The target is a UPF0033 domain-containing protein from Tissierellia.

Target sequence: MKTIDARGYSCPEPVLMTRRGIADAADSLTVLCDTEVSKENVSRFLKDAGYTVEAREIEDYFEILAERKG

Starting nanobody, numbered sequentially along the chain: QVQLQESGGGLVQAGGSLRLSCAASGSISGIIRTGWYRQAPGKQRELLASITSSGGTNYADSVKDRFTISRDNAKNTVYLQINSLKPEDTAVYYCNSLIKTGGYEAETYWGQGTQVTVSS

A model of the two together, with the target as the first chain:
Amino acid sequence: MKTIDARGYSCPEPVLMTRRGIADAADSLTVLCDTEVSKENVSRFLKDAGYTVEAREIEDYFEILAERKG
Amino acid sequence: QVQLQESGGGLVQAGGSLRLSCAASGSISGIIRTGWYRQAPGKQRELLASITSSGGTNYADSVKDRFTISRDNAKNTVYLQINSLKPEDTAVYYCNSLIKTGGYEAETYWGQGTQVTVSS
């Protein structure tokens, strides 16, 4: 599974990194973010791009898990 | 290229202790997080403890007072100290690490597991 580490970046970089991460029509990916704003923006972008999205908080950052809808 | 190897399992009497090790080898830029899991026959795999690169730890309530996760960054190794072992702790113990291999990309790796058997 592809994982994009976008921790340490601020808007809009996490979304841009995510866009590049799905450019090959990836079946699934995970994106790491360390702010609530990045978590929400990346999640929204992925949902609009046709992915189902689950976000979870890991002690000191967020993991956004995305799988392409069938 | 990157591999995780668990060790430290074995047969132990109830009340005993073991220290499990999860050693990562290969081309590693950094370990973002490591979790220890276990799976007993016929049961689902359960998360026991995790540790992040900044040192944050989390524990399942069922093991919180008996298990301790730690790491040694110089050795790329994460440990799970498991104390006051009970027969119900018998399982295969796995580590899972999210590891950067270069740039801003990372991948998840599983070890093959180490058996822990606790006799009564």

All structures and binding effects described here are computed, and none has been measured.

What does Ile32Asp+Ala106Thr do to the starting nanobody? Its CDR1 Ile32 rests against the target's Leu32 and Tyr61, while CDR3 Ala106 touches the target's Thr3 and hydrogen-bonds to it backbone to backbone. The pair ranks worse, and no reliable binding mode emerges. A charge on a hydrophobic patch or crowding at the backbone pairing could be responsible.

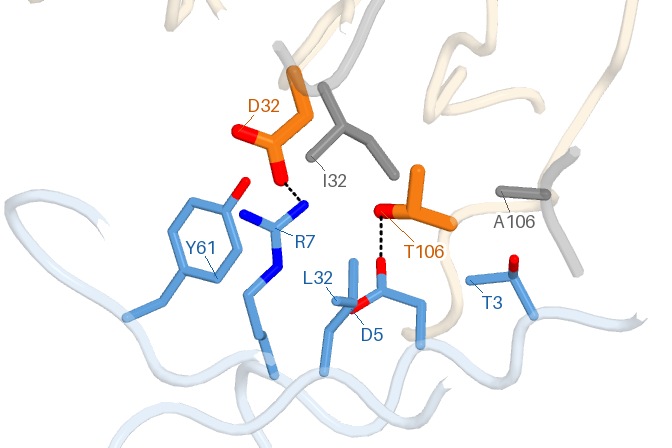
Ile32Asp+Ala106Thr near the target's Thr3, Leu32 and Tyr61, with old side chains gray, new ones orange and target residues blue. These views use one predicted model apiece and draw its polar contacts as dashes; only those that persist from model to model count as bonds in the text.

How does Thr52Leu+Leu98Pro fare? In CDR2, Thr52 contacts the target's Glu59 and hydrogen-bonds to its Asp60; in CDR3, Leu98 lies against the target's Thr3 and Leu32. The calculation disfavors the pair and cannot place it confidently. Leucine lacks threonine's hydroxyl and proline constrains the backbone, so either might be the cause.

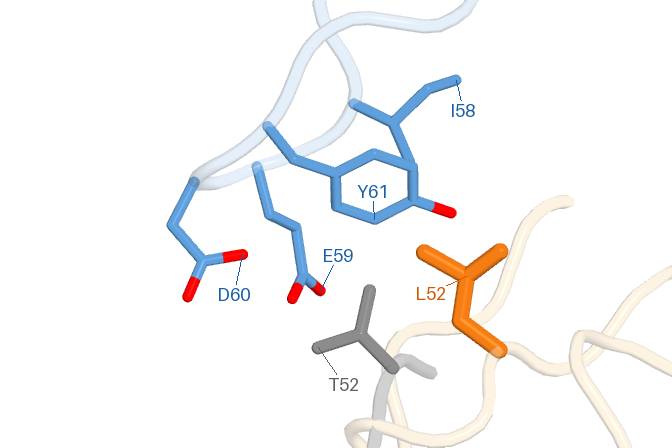
Thr52Leu beside the target's Glu59, Asp60 and Tyr61.

What about Ser54His+Glu105Asn, where CDR2 Ser54 hydrogen-bonds to the target's Asp60 and CDR3 Glu105 leans on the target's Ile4? This ranks worse. The predicted pose is too uncertain to explain why, or to separate the mutations.

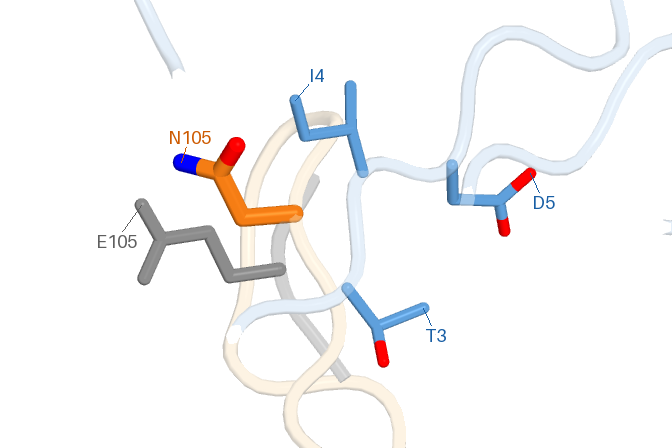
Glu105Asn near the target's Thr3, Ile4 and Asp5.

What happens with Ile32Gly, which removes the side chain lying against the target's Leu32 and Tyr61? It is disfavored, with no dependable pose. Glycine probably leaves the hydrophobic patch uncovered and may loosen CDR1.

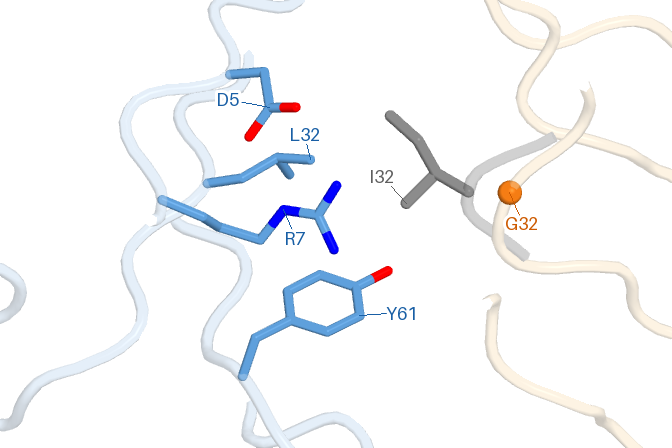
Ile32Gly, laid onto the earlier design's pose, near the target's Leu32 and Tyr61.

How does the calculation treat Asn58His+Lys100Pro? CDR2 Asn58 touches the target's Glu59, and CDR3 Lys100 forms a salt bridge with the target's Asp5. The variant ranks worse and its placement is uncertain. Proline cannot keep that salt bridge, a plausible cost, though the histidine may contribute.

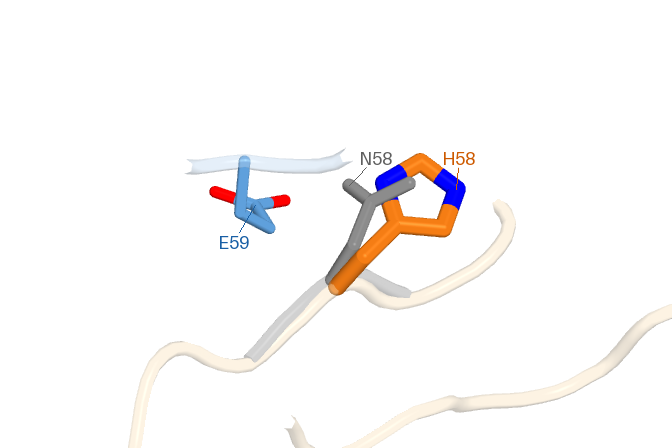
Asn58His, laid onto the earlier design's pose, beside the target's Glu59.

What follows from Ile32Leu, which puts an isomer against the target's Leu32 and Tyr61? It ranks worse too, without a trustworthy pose. Since leucine is similarly large and hydrophobic, isoleucine's particular shape seems to matter.

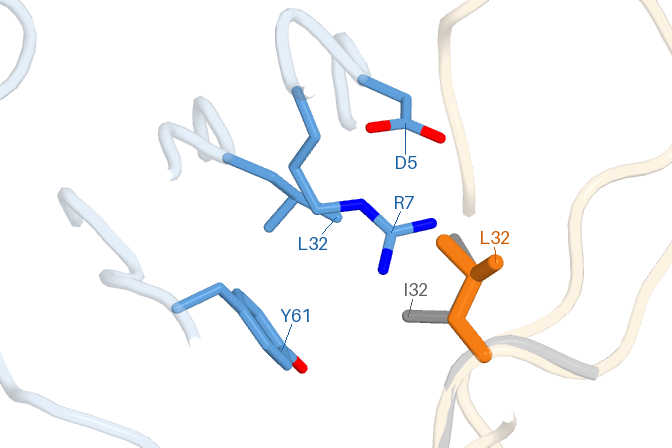
Ile32Leu, laid onto the earlier design's pose, near the target's Leu32 and Tyr61.

What does Arg33His+Ser54Arg bring? CDR1 Arg33 hydrogen-bonds to the target's Tyr61 and forms a salt bridge with its Glu63, while lying near its like-charged Arg56; Ser54 bonds to the target's Asp60. The pair ranks better and becomes the template, the design that further mutations build on. His33 only grazes the target, but Arg54 forms a salt bridge with the target's Asp34 and lies against its Asp60 and, despite the shared charge, its Arg7. The binder's Thr52 and Glu105 also reach the target's Tyr61 and Lys2 respectively, while Leu98 leaves the target's Leu32. Arg54's reach may explain the gain, but this trial cannot isolate it.

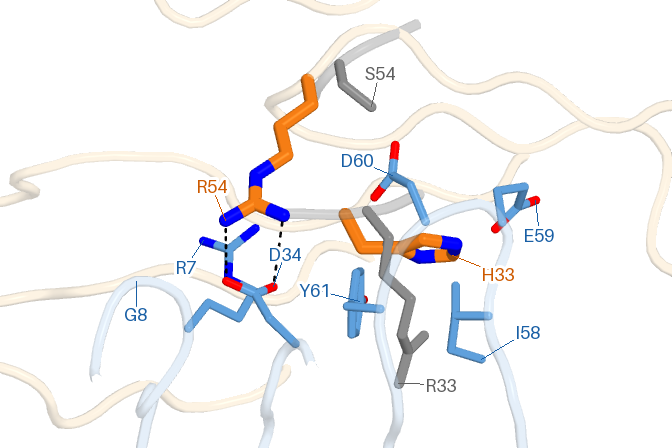
Arg33His+Ser54Arg among the target's Arg7, Asp34, Asp60 and Tyr61.

What comes of Tyr104Glu? This CDR3 tyrosine sits against the target's Ile4 and Met17, hydrogen-bonds to its Arg20 and pairs with the backbone of its Asp5. The mutant ranks far worse, and no credible pose is found. Glutamate might suit Arg20, but probably cannot replace a ring on that hydrophobic surface.

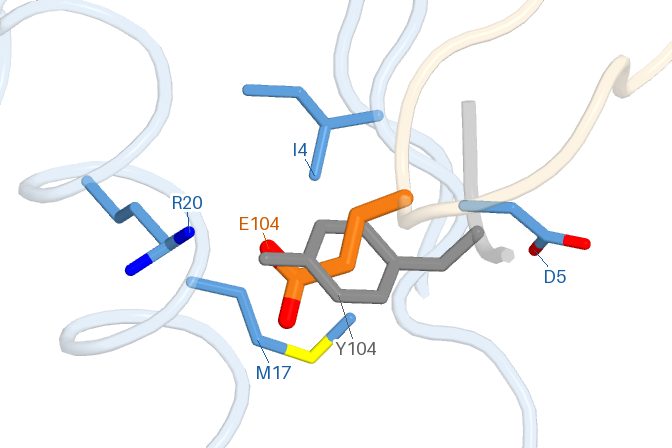
Tyr104Glu near the target's Ile4, Asp5, Met17 and Arg20.

How does Ser50Lys+Asn58Lys do, given that CDR2 Ser50 hydrogen-bonds to the target's Glu59 and Asn58 touches it? The calculation disfavors it. Neither lysine keeps a steady target contact, although the binder's His33 gains a hydrogen bond to the target's Tyr61. Opposite charge is apparently not enough when long, flexible side chains fail to settle on a partner.

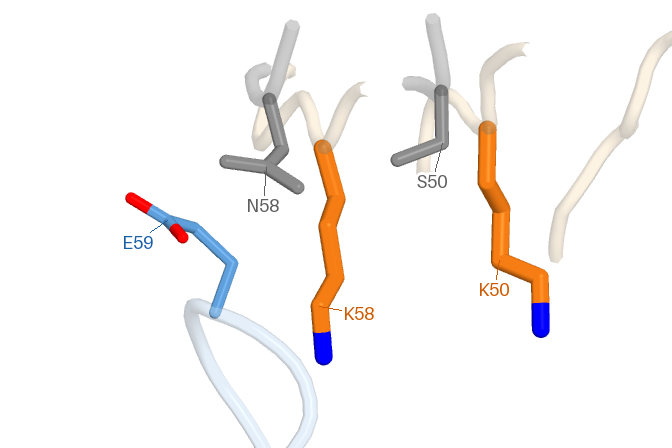
Ser50Lys+Asn58Lys near the target's Glu59.

Where does His33Arg+Glu105Ile lead? His33 brushes the target's Ile58, Glu59 and Tyr61, while Glu105 contacts the target's Lys2 and Ile4. The pair is favored and becomes the template. Arg33 recovers its hydrogen bond to Tyr61 and salt bridge with Glu63, and Ile105 keeps only the Lys2 contact. The restored bonds may help, as may isoleucine's liking for an extended backbone, but their shares are unknown.

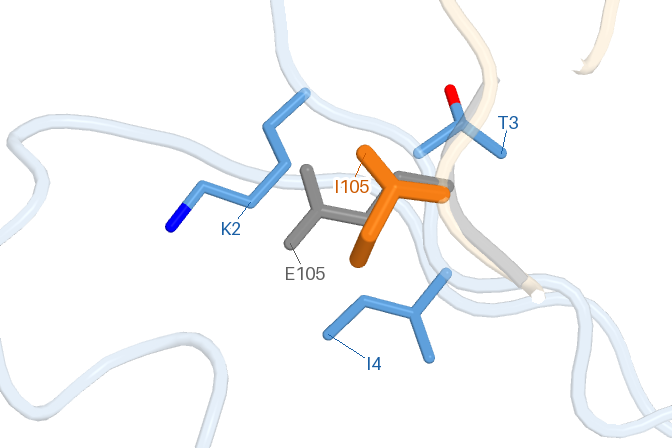
Glu105Ile beside the target's Lys2, Thr3 and Ile4.

What is the effect of Arg54Lys? The arginine forms a salt bridge with the target's Asp34, lies against its Arg7 and Asp60, and hydrogen-bonds to Asp60's backbone. The ranking is about the same, so the template keeps arginine. Lysine retains only the contact with Asp60, suggesting that a long, positive side chain matters more than the specific salt bridge.

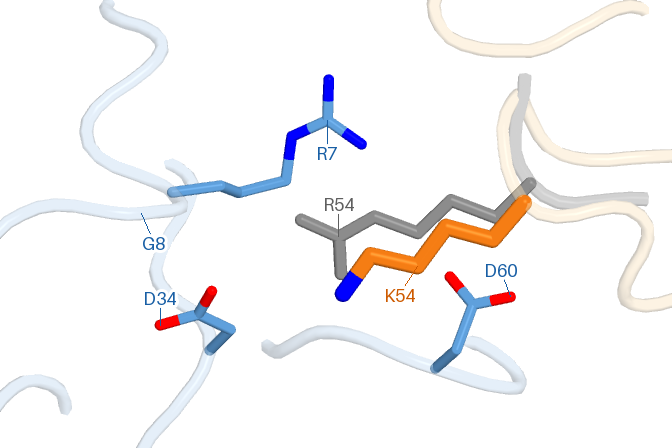
Arg54Lys near the target's Arg7, Asp34 and Asp60.

And Arg54Ser, which returns the original residue to this spot among the target's Arg7, Asp34 and Asp60? It ranks worse. Serine hydrogen-bonds to Asp60, but the binder's Thr52 loses its hold on that residue, and its Ser53 loses a hydrogen bond to Arg7. A long, basic residue may help seat the whole loop.

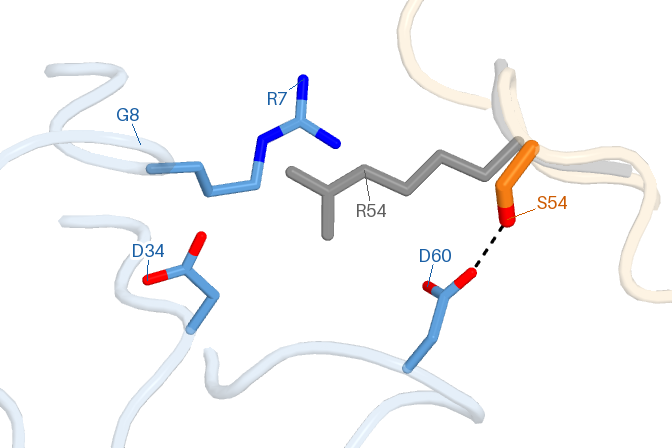
Arg54Ser near the target's Arg7, Asp34 and Asp60.

What does Glu107Tyr do in CDR3, where the glutamate only skims the target's Met1? The calculation favors it, and it joins the template. Tyrosine lies against the target's Met1 and Lys2, although the binder's Ala106 now keeps only its backbone bond to the target's Thr3. A broad ring probably covers the nonpolar parts of those long side chains better than glutamate does.

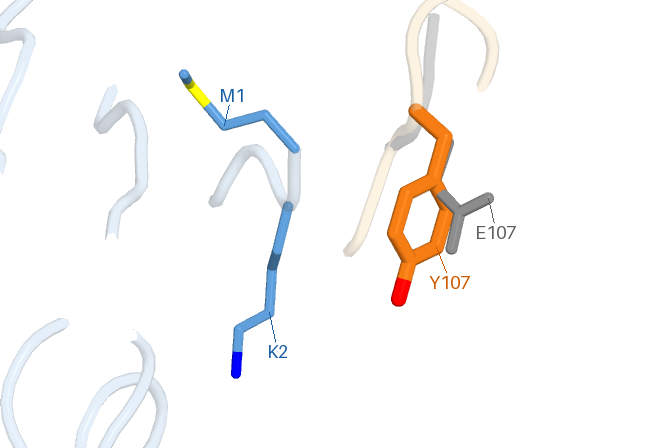
Glu107Tyr beside the target's Met1 and Lys2.

How does Ala106Val fare at that backbone hydrogen bond to the target's Thr3? It ranks far worse, with no convincing pose. Valine, like the threonine tried earlier, branches close to the backbone and may crowd the paired chains.

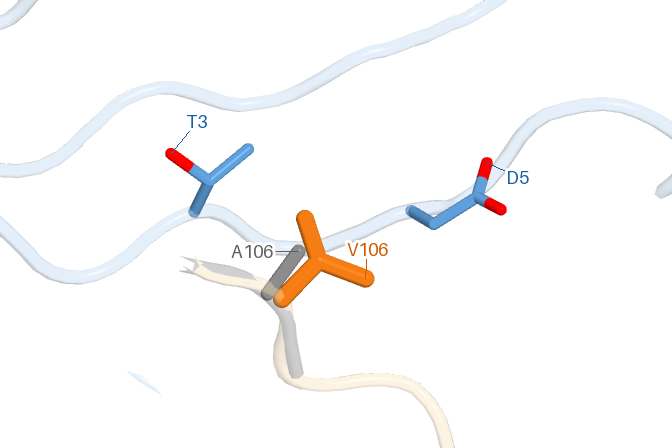
Ala106Val near the target's Thr3 and Asp5.

What happens with Ser53Asp, at a CDR2 serine that hydrogen-bonds to the target's Arg7? It ranks better and is carried forward. Aspartate forms a salt bridge with Arg7, and the binder's Gly56 gains a backbone hydrogen bond to the target's Asp60. The binder's Lys100 no longer lies near Arg7 or presses on the target's Asp5, though its salt bridge remains. Pairing Arg7 with an opposite charge is the likely benefit.

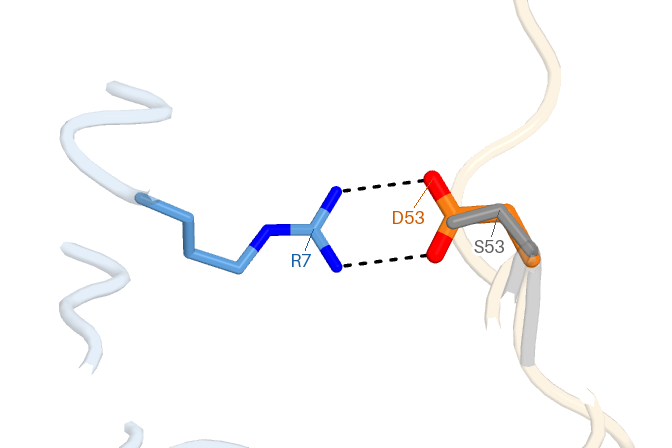
Ser53Asp beside the target's Arg7.

What does Tyr104Gly do at the residue contacting the target's Ile4, Asp5, Met17 and Arg20? It is strongly disfavored. Glycine keeps the backbone bond to Asp5 and loses the rest. Together with the glutamate result, this suggests that the tyrosine side chain is an anchor in the predicted complex.

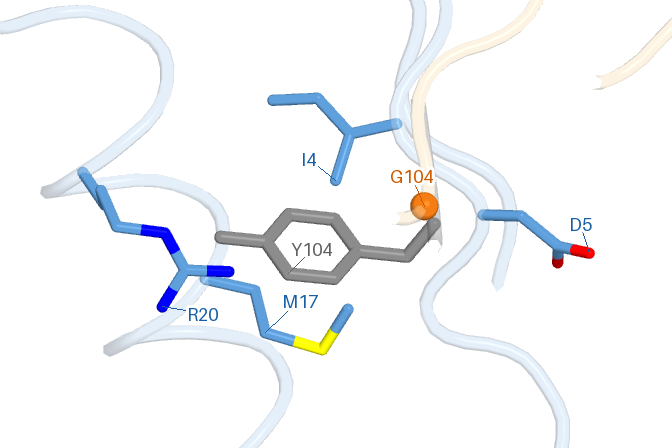
Tyr104Gly near the target's Ile4, Asp5, Met17 and Arg20.

What about Asp53Ile, at the salt bridge with the target's Arg7? This ranks far worse and cannot be placed reliably. Serine could hydrogen-bond to the arginine and aspartate could match its charge; isoleucine does neither, which probably accounts for the drop.

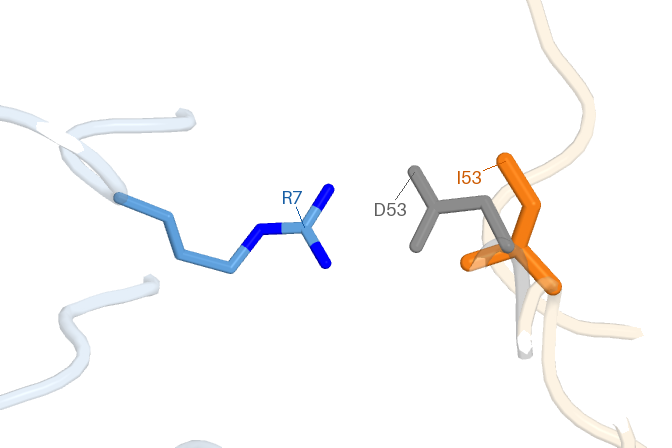
Asp53Ile beside the target's Arg7.

How is Ile32His received, with the isoleucine now resting on the target's Asp5 and Leu32? The calculation strongly disfavors it and finds no secure pose. A flat, polar ring presumably fits poorly at a site where even leucine ranks worse.

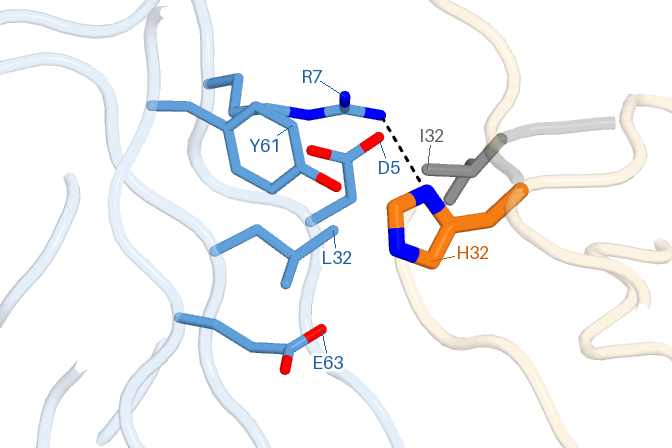
Ile32His near the target's Asp5, Leu32 and Tyr61.

The best design is therefore the template carrying Ser53Asp+Ser54Arg+Glu105Ile+Glu107Tyr, with Arg33 restored. It ranks far better than the start, and its predicted interface is moderately confident.

Final sequence: QVQLQESGGGLVQAGGSLRLSCAASGSISGIIRTGWYRQAPGKQRELLASITDRGGTNYADSVKDRFTISRDNAKNTVYLQINSLKPEDTAVYYCNSLIKTGGYIAYTYWGQGTQVTVSS

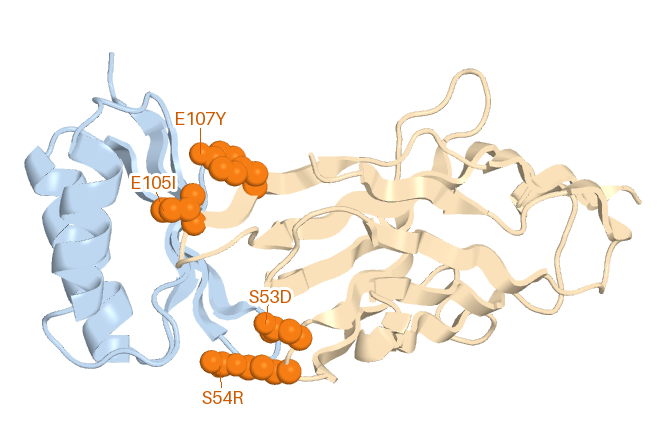
The whole final complex, with the target pale blue, the binder pale orange and side chains that differ from the start as orange spheres.

Against this target, the predictions favor a CDR3 that runs along the N-terminal segment, pairing with the backbone of Thr3 and Asp5. The binder does best with tyrosine at 104 over the target's Ile4 and Met17, a small alanine at 106, and tyrosine at 107 against the target's Met1 and Lys2. Ile105 is compatible, though never tested alone.

In CDR2, the predictions favor aspartate at 53 facing the target's Arg7, and arginine or lysine at 54 beside the target's Asp60. In CDR1, they favor isoleucine at 32 against the target's Leu32. The binder's Arg33, Thr52 and Lys100 supply polar contacts to the target's Glu63, Asp60 and Asp5 respectively, but were changed only in pairs.

The calculation disfavors stripping away or charging the ring at 104, branching at 106, a hydrophobic residue at 53, serine at 54 and every tested replacement of Ile32. It also disfavors the pairs that put proline into CDR3 or lysines at 50 and 58.